# Nanobody substitutions against a mycobacterial monooxygenase

The target is antibiotic biosynthesis monooxygenase from Mycobacterium paragordonae.

Target sequence: MAVIVILELQFKPESVAAGRELMGRTLEVTRAFDGNLQTDVWVDEDDEAHWLIYEVWESIEADEAYRRFRAGEGKVTELPPLLAEPPNKKRYSTADV

Starting nanobody, numbered sequentially along the chain: EVQLLESGGGLVQAGDSLRLSCAASGRTSSILKMGWFRQAPGKEREFVAAIIRSVSLTYYADSVKGRFTISRDNAKNTVYLQMNSLKPEDTAIYYCAAQVRSGGSWRQGRGIPDYWGQGTQVTVSS

Backbone model:
């Protein structure tokens, strides 16, 4: 069953350009990762430093494998210094409506 | 827009080793992952191994774990498949494959690569 993950990032204003470059490299790995179906970046029209990363994974197992990778070997240590606050992550399932 | 060229296939005896190469050309900066599939006579094409271009993350089919190793040389846009302890059941046409967009799991059979090479024959005699 496919799952949706939304990752909310708030960059420091002075770090938006660095954040864009880092996330470009970071999300190449996300898109290549086993079971990723889609990864899009949405930028707040009123705040260029406020991003939503929209991810679709083919299963919960695929999402969890990706999170384990990012918690360990794939940790993006360059990201926290660029953020004004910790990332917010939420996982959703689809609904038949 | 991406072309893949395999080389290194051949006829070997069981227990031998062989190394396949796949060189990518064209819009190679768009490649997210490369890997290998194989097709034995009368069988469906099956996943063998994959490697993500930007990190050292690899995936293997269970039937080849411990015997095959995938590696890459990004400067040459080339991936390699080192095949050790070859068995007659490894006999197949080996195809290089590349992904340029999100595409699901190759290993789980849910993803279709965006580009394929023409294949190279590997024959393992007993």
């Amino acid at each position: 069953m496919a799952v949706i993950v939304i990752l909310e990032l708030q960059f420091k204003p002075e770090s938006v350009a660095a954040g864009r470059e880092l996330m470009g490299r970071t999300l190449e790995v996300t898109r290549a990762f086993d079971g990723n179906l889609q990864t899009d970046v949405w930028v707040d029209e009123d705040d260029e430093a406020h991003w939503l990363i929209y991810e679709v994974w083919e299963s919960i197992e695929a999402d969890e494998a990706y999170r384990r990778f990012r918690a360990g070997e794939g940790k993006v240590t360059e990201l926290p210094p660029l953020l004004a606050e910790p990332p917010n992550k939420k996982r959703y399932s689809t609904a038949d409506v | 827009e991406v072309q893949l060229l395999e080389s290194g296939g051949g006829l070997v005896q069981a227990g031998d080793s062989l190394r396949l190469s796949c060189a990518a050309s064209g819009r190679t900066s768009s490649i997210l992952k490369m890997g290998w599939f194989r097709q034995a006579p009368g069988k469906e094409r099956e996943f063998v191994a994959a490697i993500i271009r930007s990190v050292s993350l690899t995936y293997y089919a269970d039937s080849v774990k411990g015997r095959f190793t995938i590696s890459r040389d990004n400067a040459k846009n080339t991936v390699y498949l080192q095949m050790n302890s070859l068995k007659p059941e490894d006999t197949a046409i080996y195809y290089c494959a590349a992904q340029v967009r999100s595409g699901g799991s190759w290993r789980q059979g849910r993803g279709i690569p965006d580009y394929w090479g023409q294949g190279t024959q590997v024959t393992v005699s007993s």

Every structure and every verdict on binding here is computed rather than measured.

## Proline in place of Ile52, isoleucine in place of Ser102

Does this nanobody mutant improve on the starting design?

Result: No, a large predicted regression. Originally, Ile52 in CDR2 rests against target Ala32 and Phe33, while Ser102 in CDR3 hydrogen-bonds to target Asn36. The mutant cannot be placed reliably, and either substitution could be responsible. The starting design remains the incumbent.

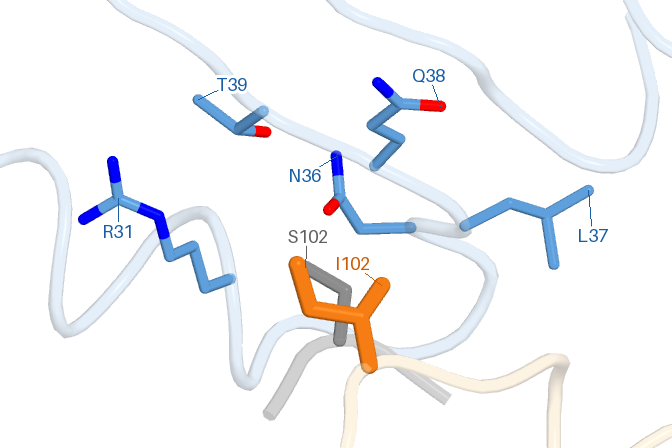
Isoleucine in place of Ser102 near target Asn36 and Leu37, with the old side chain gray, the new orange and the target blue. Only one of the repeated predictions is pictured each time, with dashes for its possible hydrogen bonds; the text goes by what most predictions agree on, which may be fewer bonds.

## Asparagine in place of Ser105

Does this mutant bind less well than the incumbent?

Result: Yes, less well, by prediction. Ser105 hydrogen-bonds to target Asp34 and, through its backbone, Glu58. Asparagine bonds to Glu58 but merely touches Asp34, and neighboring backbone bonds rearrange. The longer side chain may fit poorly between these target loops.

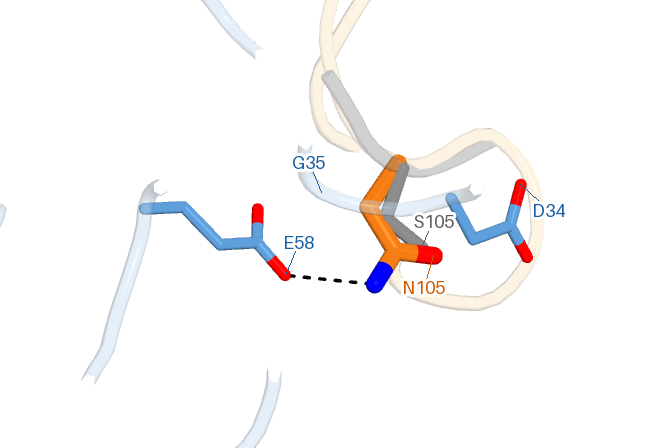
Asparagine in place of Ser105, with target Asp34, Gly35 and Glu58.

## Alanine in place of Ile52, asparagine in place of Ser102

Do these substitutions reduce affinity?

Result: Yes, modelled affinity decreases. Alanine loses target Phe33 and only grazes Ala32, which also loses contact with binder Leu32 and Lys33. Asn102 keeps a bond to target Asn36. Lost hydrophobic packing is a plausible cause, though the pair leaves that unresolved.

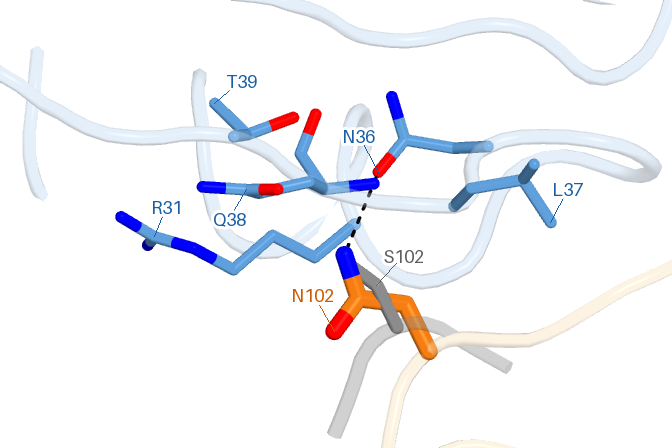
Asparagine in place of Ser102, with target Arg31, Asn36, Leu37 and Gln38.

## Isoleucine in place of Leu32, leucine in place of Gln99

Is this pair an upgrade?

Result: No, a predicted sideways move, and the incumbent stays. In CDR1, isoleucine preserves leucine's packing against target Glu28, Arg31 and Ala32. Leu99 cannot make glutamine's hydrogen bond to the target's Arg31 backbone, so that bond appears dispensable or compensated.

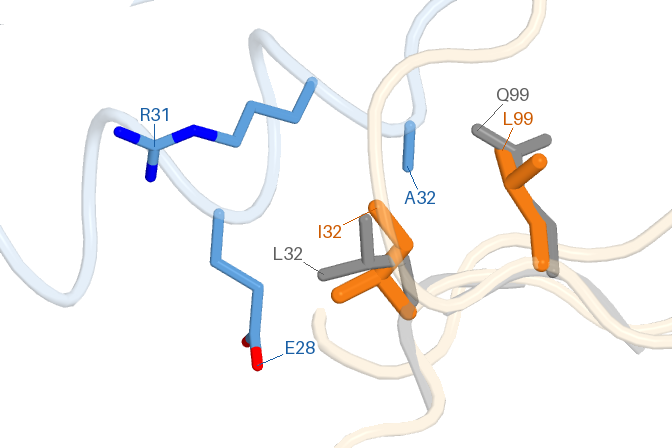
Isoleucine in place of Leu32 and leucine in place of Gln99, with target Glu28, Arg31 and Ala32.

## Alanine in place of Gln99, glycine in place of Ser102

How does this mutant compare with the incumbent?

Result: It is expected to underperform badly. The side chains that bonded to target Arg31 and Asn36 are removed, and no dependable complex emerges. Glycine might also loosen CDR3, but the effects cannot be separated.

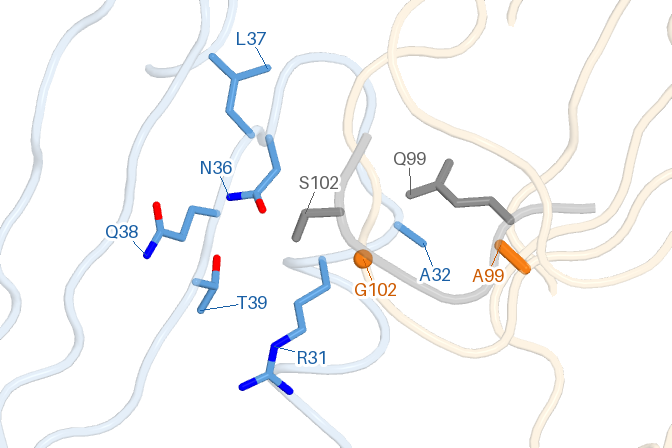
Alanine in place of Gln99 and glycine in place of Ser102, with target Arg31, Ala32 and Asn36.

## Lysine in place of Tyr59

Does this leave binding better or worse?

Result: Far worse, in the prediction. Tyr59 lies against target Asp34 and hydrogen-bonds to its backbone. With lysine, the nanobody's placement becomes uncertain. A positive charge near aspartate sounds attractive, but apparently cannot replace the ring and its hydroxyl.

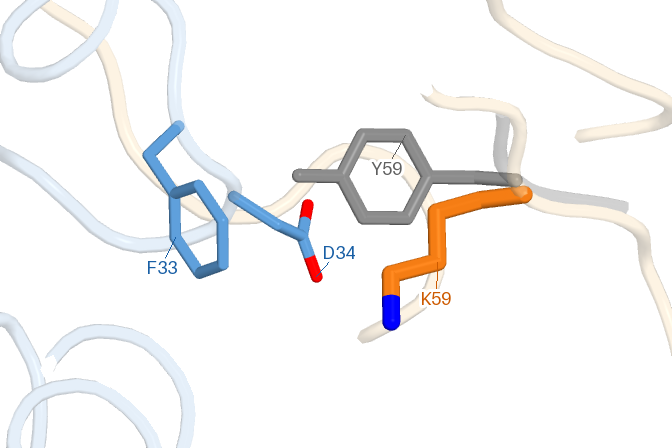
Lysine in place of Tyr59, with target Phe33 and Asp34.

## Isoleucine in place of Val55, leucine in place of Arg107

Does this mutant represent an improvement?

Result: Yes, a predicted improvement, and both substitutions carry forward. Isoleucine keeps valine's contact with target Val29 and reaches Phe69, plausibly filling more of a hydrophobic patch. Leu107 trades arginine's salt bridge with target Asp34 for a backbone hydrogen bond. Asp34 meanwhile gains a salt bridge with binder Lys33 and a backbone bond from binder Trp106. Either substitution could supply the benefit.

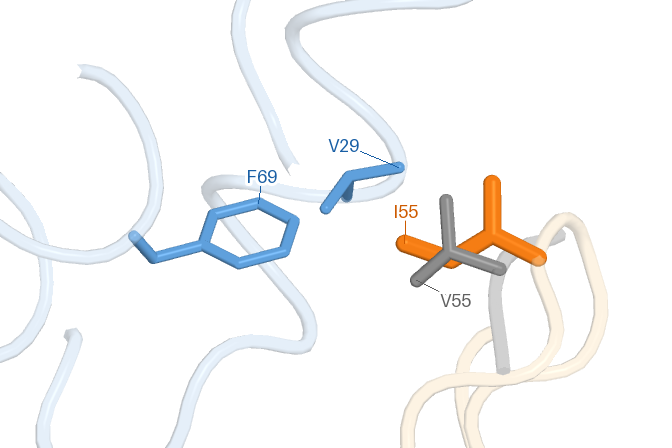
Isoleucine in place of Val55, with target Val29 and Phe69.

## Lysine in place of Gln99

Does this mutant bind less well?

Result: No, about as well, by computation, and Gln99 stays. Lysine finds no lasting partner, but binder Ser102 takes over the bond to the target's Arg31 backbone, perhaps offsetting the loss.

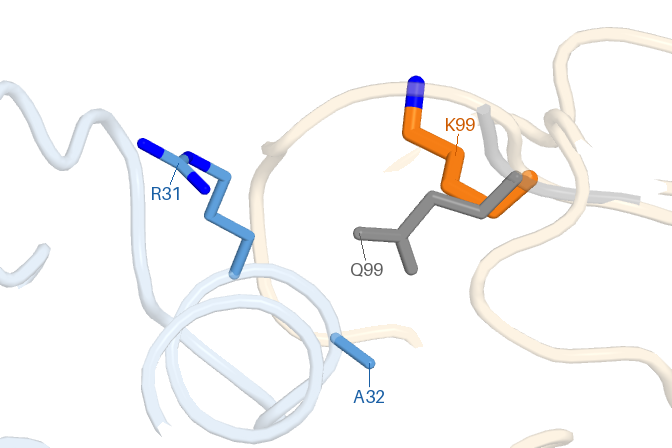
Lysine in place of Gln99, with target Arg31 and Ala32.

## Glutamine in place of Ser54, tyrosine in place of Leu57

Does this pair reduce affinity?

Result: No, predicted affinity increases, and both join the incumbent. Where serine only brushed the target helix, glutamine hydrogen-bonds to its Glu28 and Arg25 backbone and lies against Val29. Tyrosine retains leucine's contacts with target Phe33 and Phe69 and adds Glu73. Greater reach probably helps, though neither substitution is tested alone.

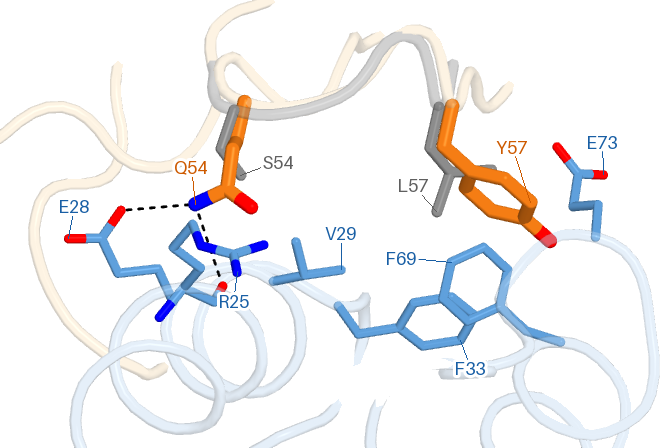
Glutamine in place of Ser54 and tyrosine in place of Leu57, with target Arg25, Glu28, Phe33 and Phe69.

## Valine in place of Gln54, asparagine in place of Ser105

Is this mutant an upgrade?

Result: No, a steep predicted downgrade. Valine forfeits glutamine's bonds to target Arg25 and Glu28, and Asn105 again loses the bond to target Asp34. Asparagine alone cost less in the starting design, suggesting that valine adds to the damage.

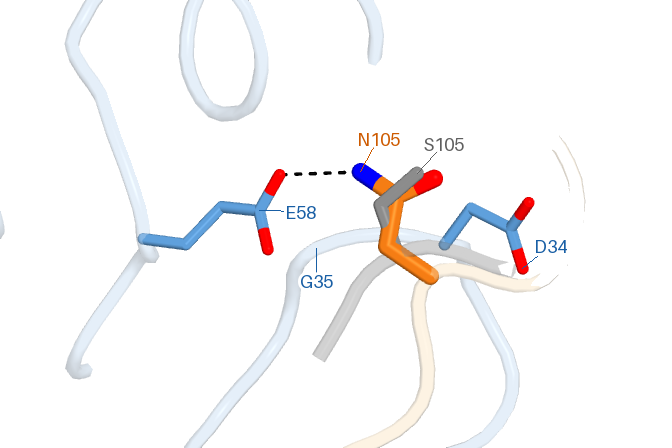
Asparagine in place of Ser105, with target Asp34, Gly35 and Glu58.

## Aspartate in place of Ser102, histidine in place of Gly103

How does this pair fare against the incumbent?

Result: It is predicted to underperform by a wide margin. Aspartate exchanges serine's bond to target Asn36 for one to the Thr39 backbone, while histidine preserves glycine's backbone bond to Asn36. Binder Gln54 and Tyr59 lose their bonds to the target backbone. These shifts do not clearly explain so large a drop.

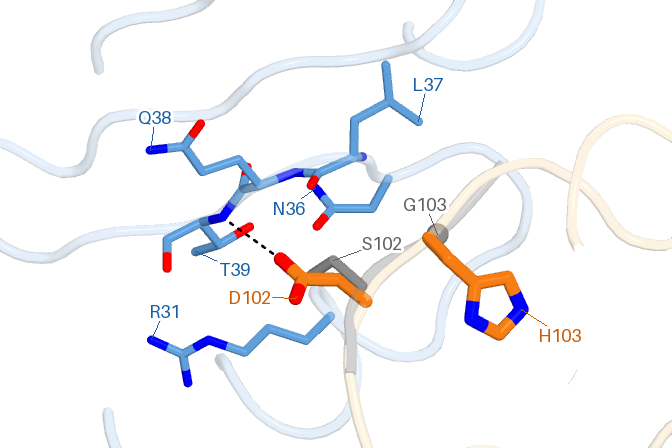
Aspartate in place of Ser102 and histidine in place of Gly103, with target Asn36, Leu37 and Thr39.

## Asparagine in place of Tyr57

Is binding better or worse now?

Result: Much worse, as modelled. Tyrosine spans target Phe33, Phe69 and Glu73, whereas asparagine reaches only Phe69. A short polar amide probably covers this aromatic patch poorly.

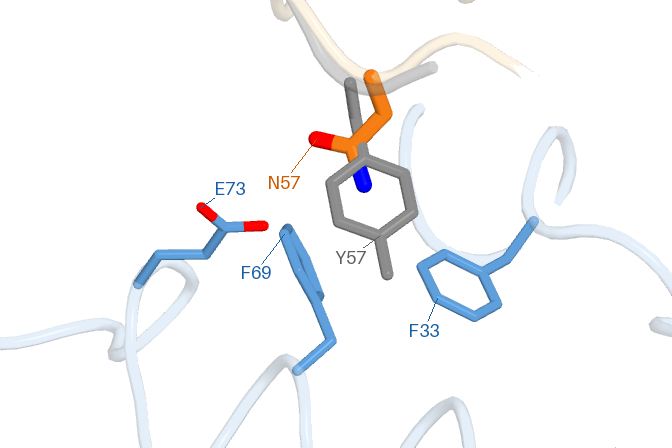
Asparagine in place of Tyr57, with target Phe33, Phe69 and Glu73.

## Phenylalanine in place of Ser102

Does this substitution improve binding?

Result: No, a severe predicted regression. Serine sits against target Asn36 and Leu37, and with phenylalanine no credible bound arrangement appears. The ring may be too bulky for this spot.

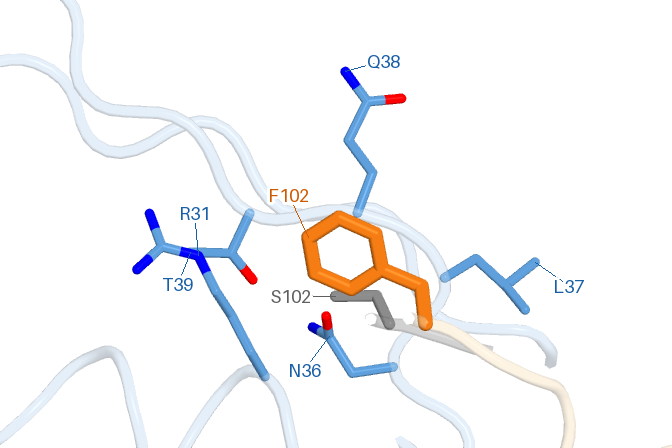
Phenylalanine in place of Ser102, with target Arg31, Asn36 and Leu37.

## Asparagine in place of Ser102

Does this mutant bind less well than the incumbent?

Result: No, it is predicted to bind better and becomes the incumbent. Asparagine gives up serine's contacts with target Asn36 and Leu37 without forming stable new ones, and the backbone bond to Asn36 passes from binder Gly103 to Gly104. The loop may settle more comfortably, but the contacts do not explain the gain. In hindsight, alanine in place of Ile52 looks the likelier culprit in their earlier pairing.

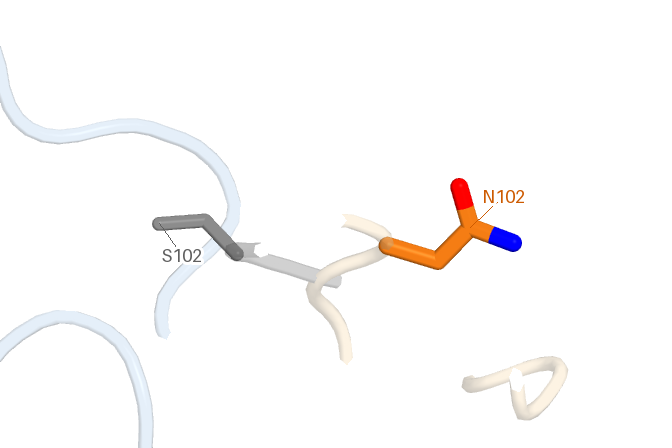
Asparagine in place of Ser102, with the previous binder overlaid on the new pose and no target residue near enough to draw.

## Asparagine in place of Ile55, leucine in place of Tyr59

Do these substitutions lower affinity?

Result: Yes, computed affinity falls sharply. Asn55 keeps target Val29 but loses Phe69, and Leu59 touches target Asp34 without bonding to its backbone. Binder Lys33 and Gln99 also lose hydrogen bonds. Both poorer packing and missing bonds may contribute.

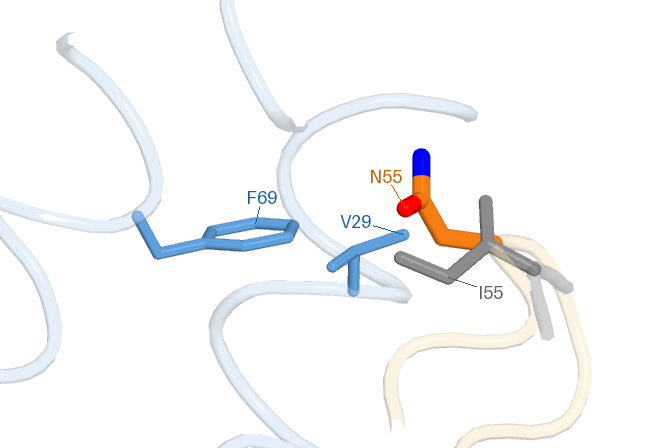
Asparagine in place of Ile55, with target Val29 and Phe69.

## Threonine in place of Leu32, isoleucine in place of Gly103

Is this pair an upgrade over the incumbent?

Result: No, a major predicted downgrade. Leu32 was nestled against target Glu28, Arg31 and Ala32, while Gly103 skimmed target Asn36 and Leu37. The mutant yields no trustworthy complex, so lost packing and a crowded CDR3 remain conjectures.

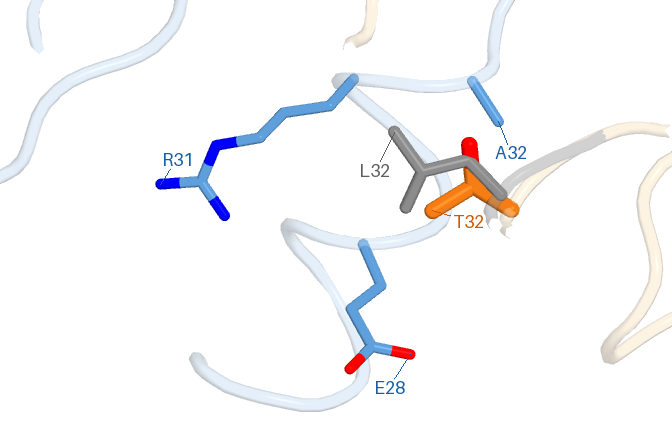
Threonine in place of Leu32, overlaid on the earlier design's pose, with target Glu28, Arg31 and Ala32.

## Alanine in place of Leu32

How does this mutant measure up?

Result: It is expected to fall far short of the incumbent. Alanine retains target Ala32 but loses Glu28 and Arg31, and binder Arg53 loses its salt bridge to Glu28. Leucine's bulk seems to seat the nanobody against this helix.

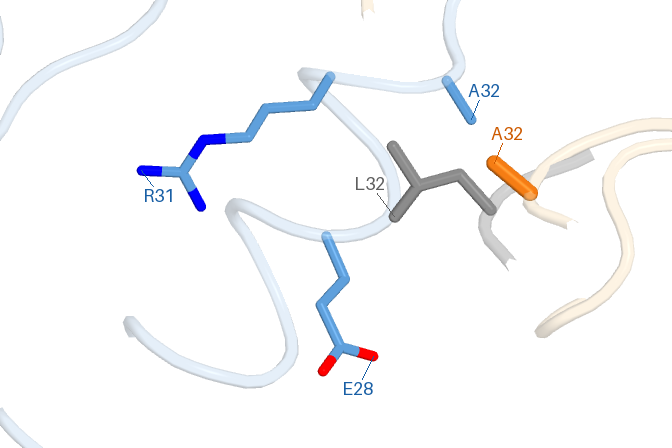
Alanine in place of Leu32, with target Glu28, Arg31 and Ala32.

## Threonine in place of Ile55, phenylalanine in place of Tyr59

Does this pair leave binding better or worse?

Result: Far worse, by prediction. Threonine holds target Val29 but not Phe69. Phenylalanine lies against target Phe33 and Asp34, yet lacks the hydroxyl that bonded to the Asp34 backbone. Either loss could matter.

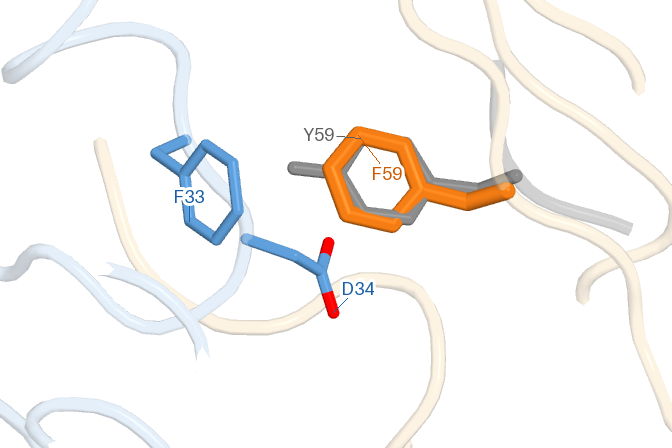
Phenylalanine in place of Tyr59, with target Phe33 and Asp34.

## What does this target want from a binder?

The best design, predicted to bind far better than the start, carries glutamine in place of Ser54, isoleucine in place of Val55, tyrosine in place of Leu57, asparagine in place of Ser102 and leucine in place of Arg107.

Final sequence: EVQLLESGGGLVQAGDSLRLSCAASGRTSSILKMGWFRQAPGKEREFVAAIIRQISYTYYADSVKGRFTISRDNAKNTVYLQMNSLKPEDTAIYYCAAQVRNGGSWLQGRGIPDYWGQGTQVTVSS

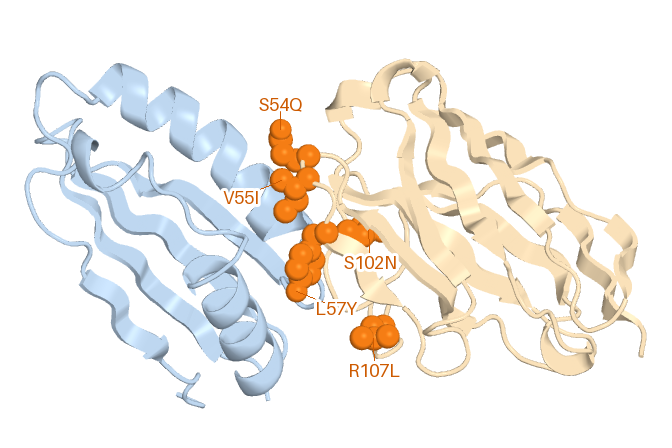
The final complex, with the target pale blue, the binder pale orange and the substituted side chains as orange spheres.

The predictions favor substantial hydrophobic side chains over the target's helices and neighboring Phe33. On the binder, that means leucine or isoleucine at 32, isoleucine at 52 and 55, and tyrosine at 57 against target Phe33 and Phe69. Alongside them, binder Arg53 and Gln54 supply polar partners for target Glu28.

On the target's loops, the predictions favor well-placed hydrogen bonds and salt bridges. Target Asp34 is held by binder Lys33, Tyr59, Ser105 and the CDR3 backbone, target Asn36 by binder Gly104, and target Glu58 by binder Ser105 and Arg110. Binder position 102 does best with a modest, neutral polar side chain, while 99 tolerates leucine or lysine and 107 need not be charged.

The predictions disfavor alanine at binder position 32, asparagine at 57 or 105, lysine at 59 and phenylalanine at 102. Polar residues at 55, other replacements for Tyr59, and changes to Ile52, Gln54 or Gly103 also look risky, though that evidence comes only from paired substitutions.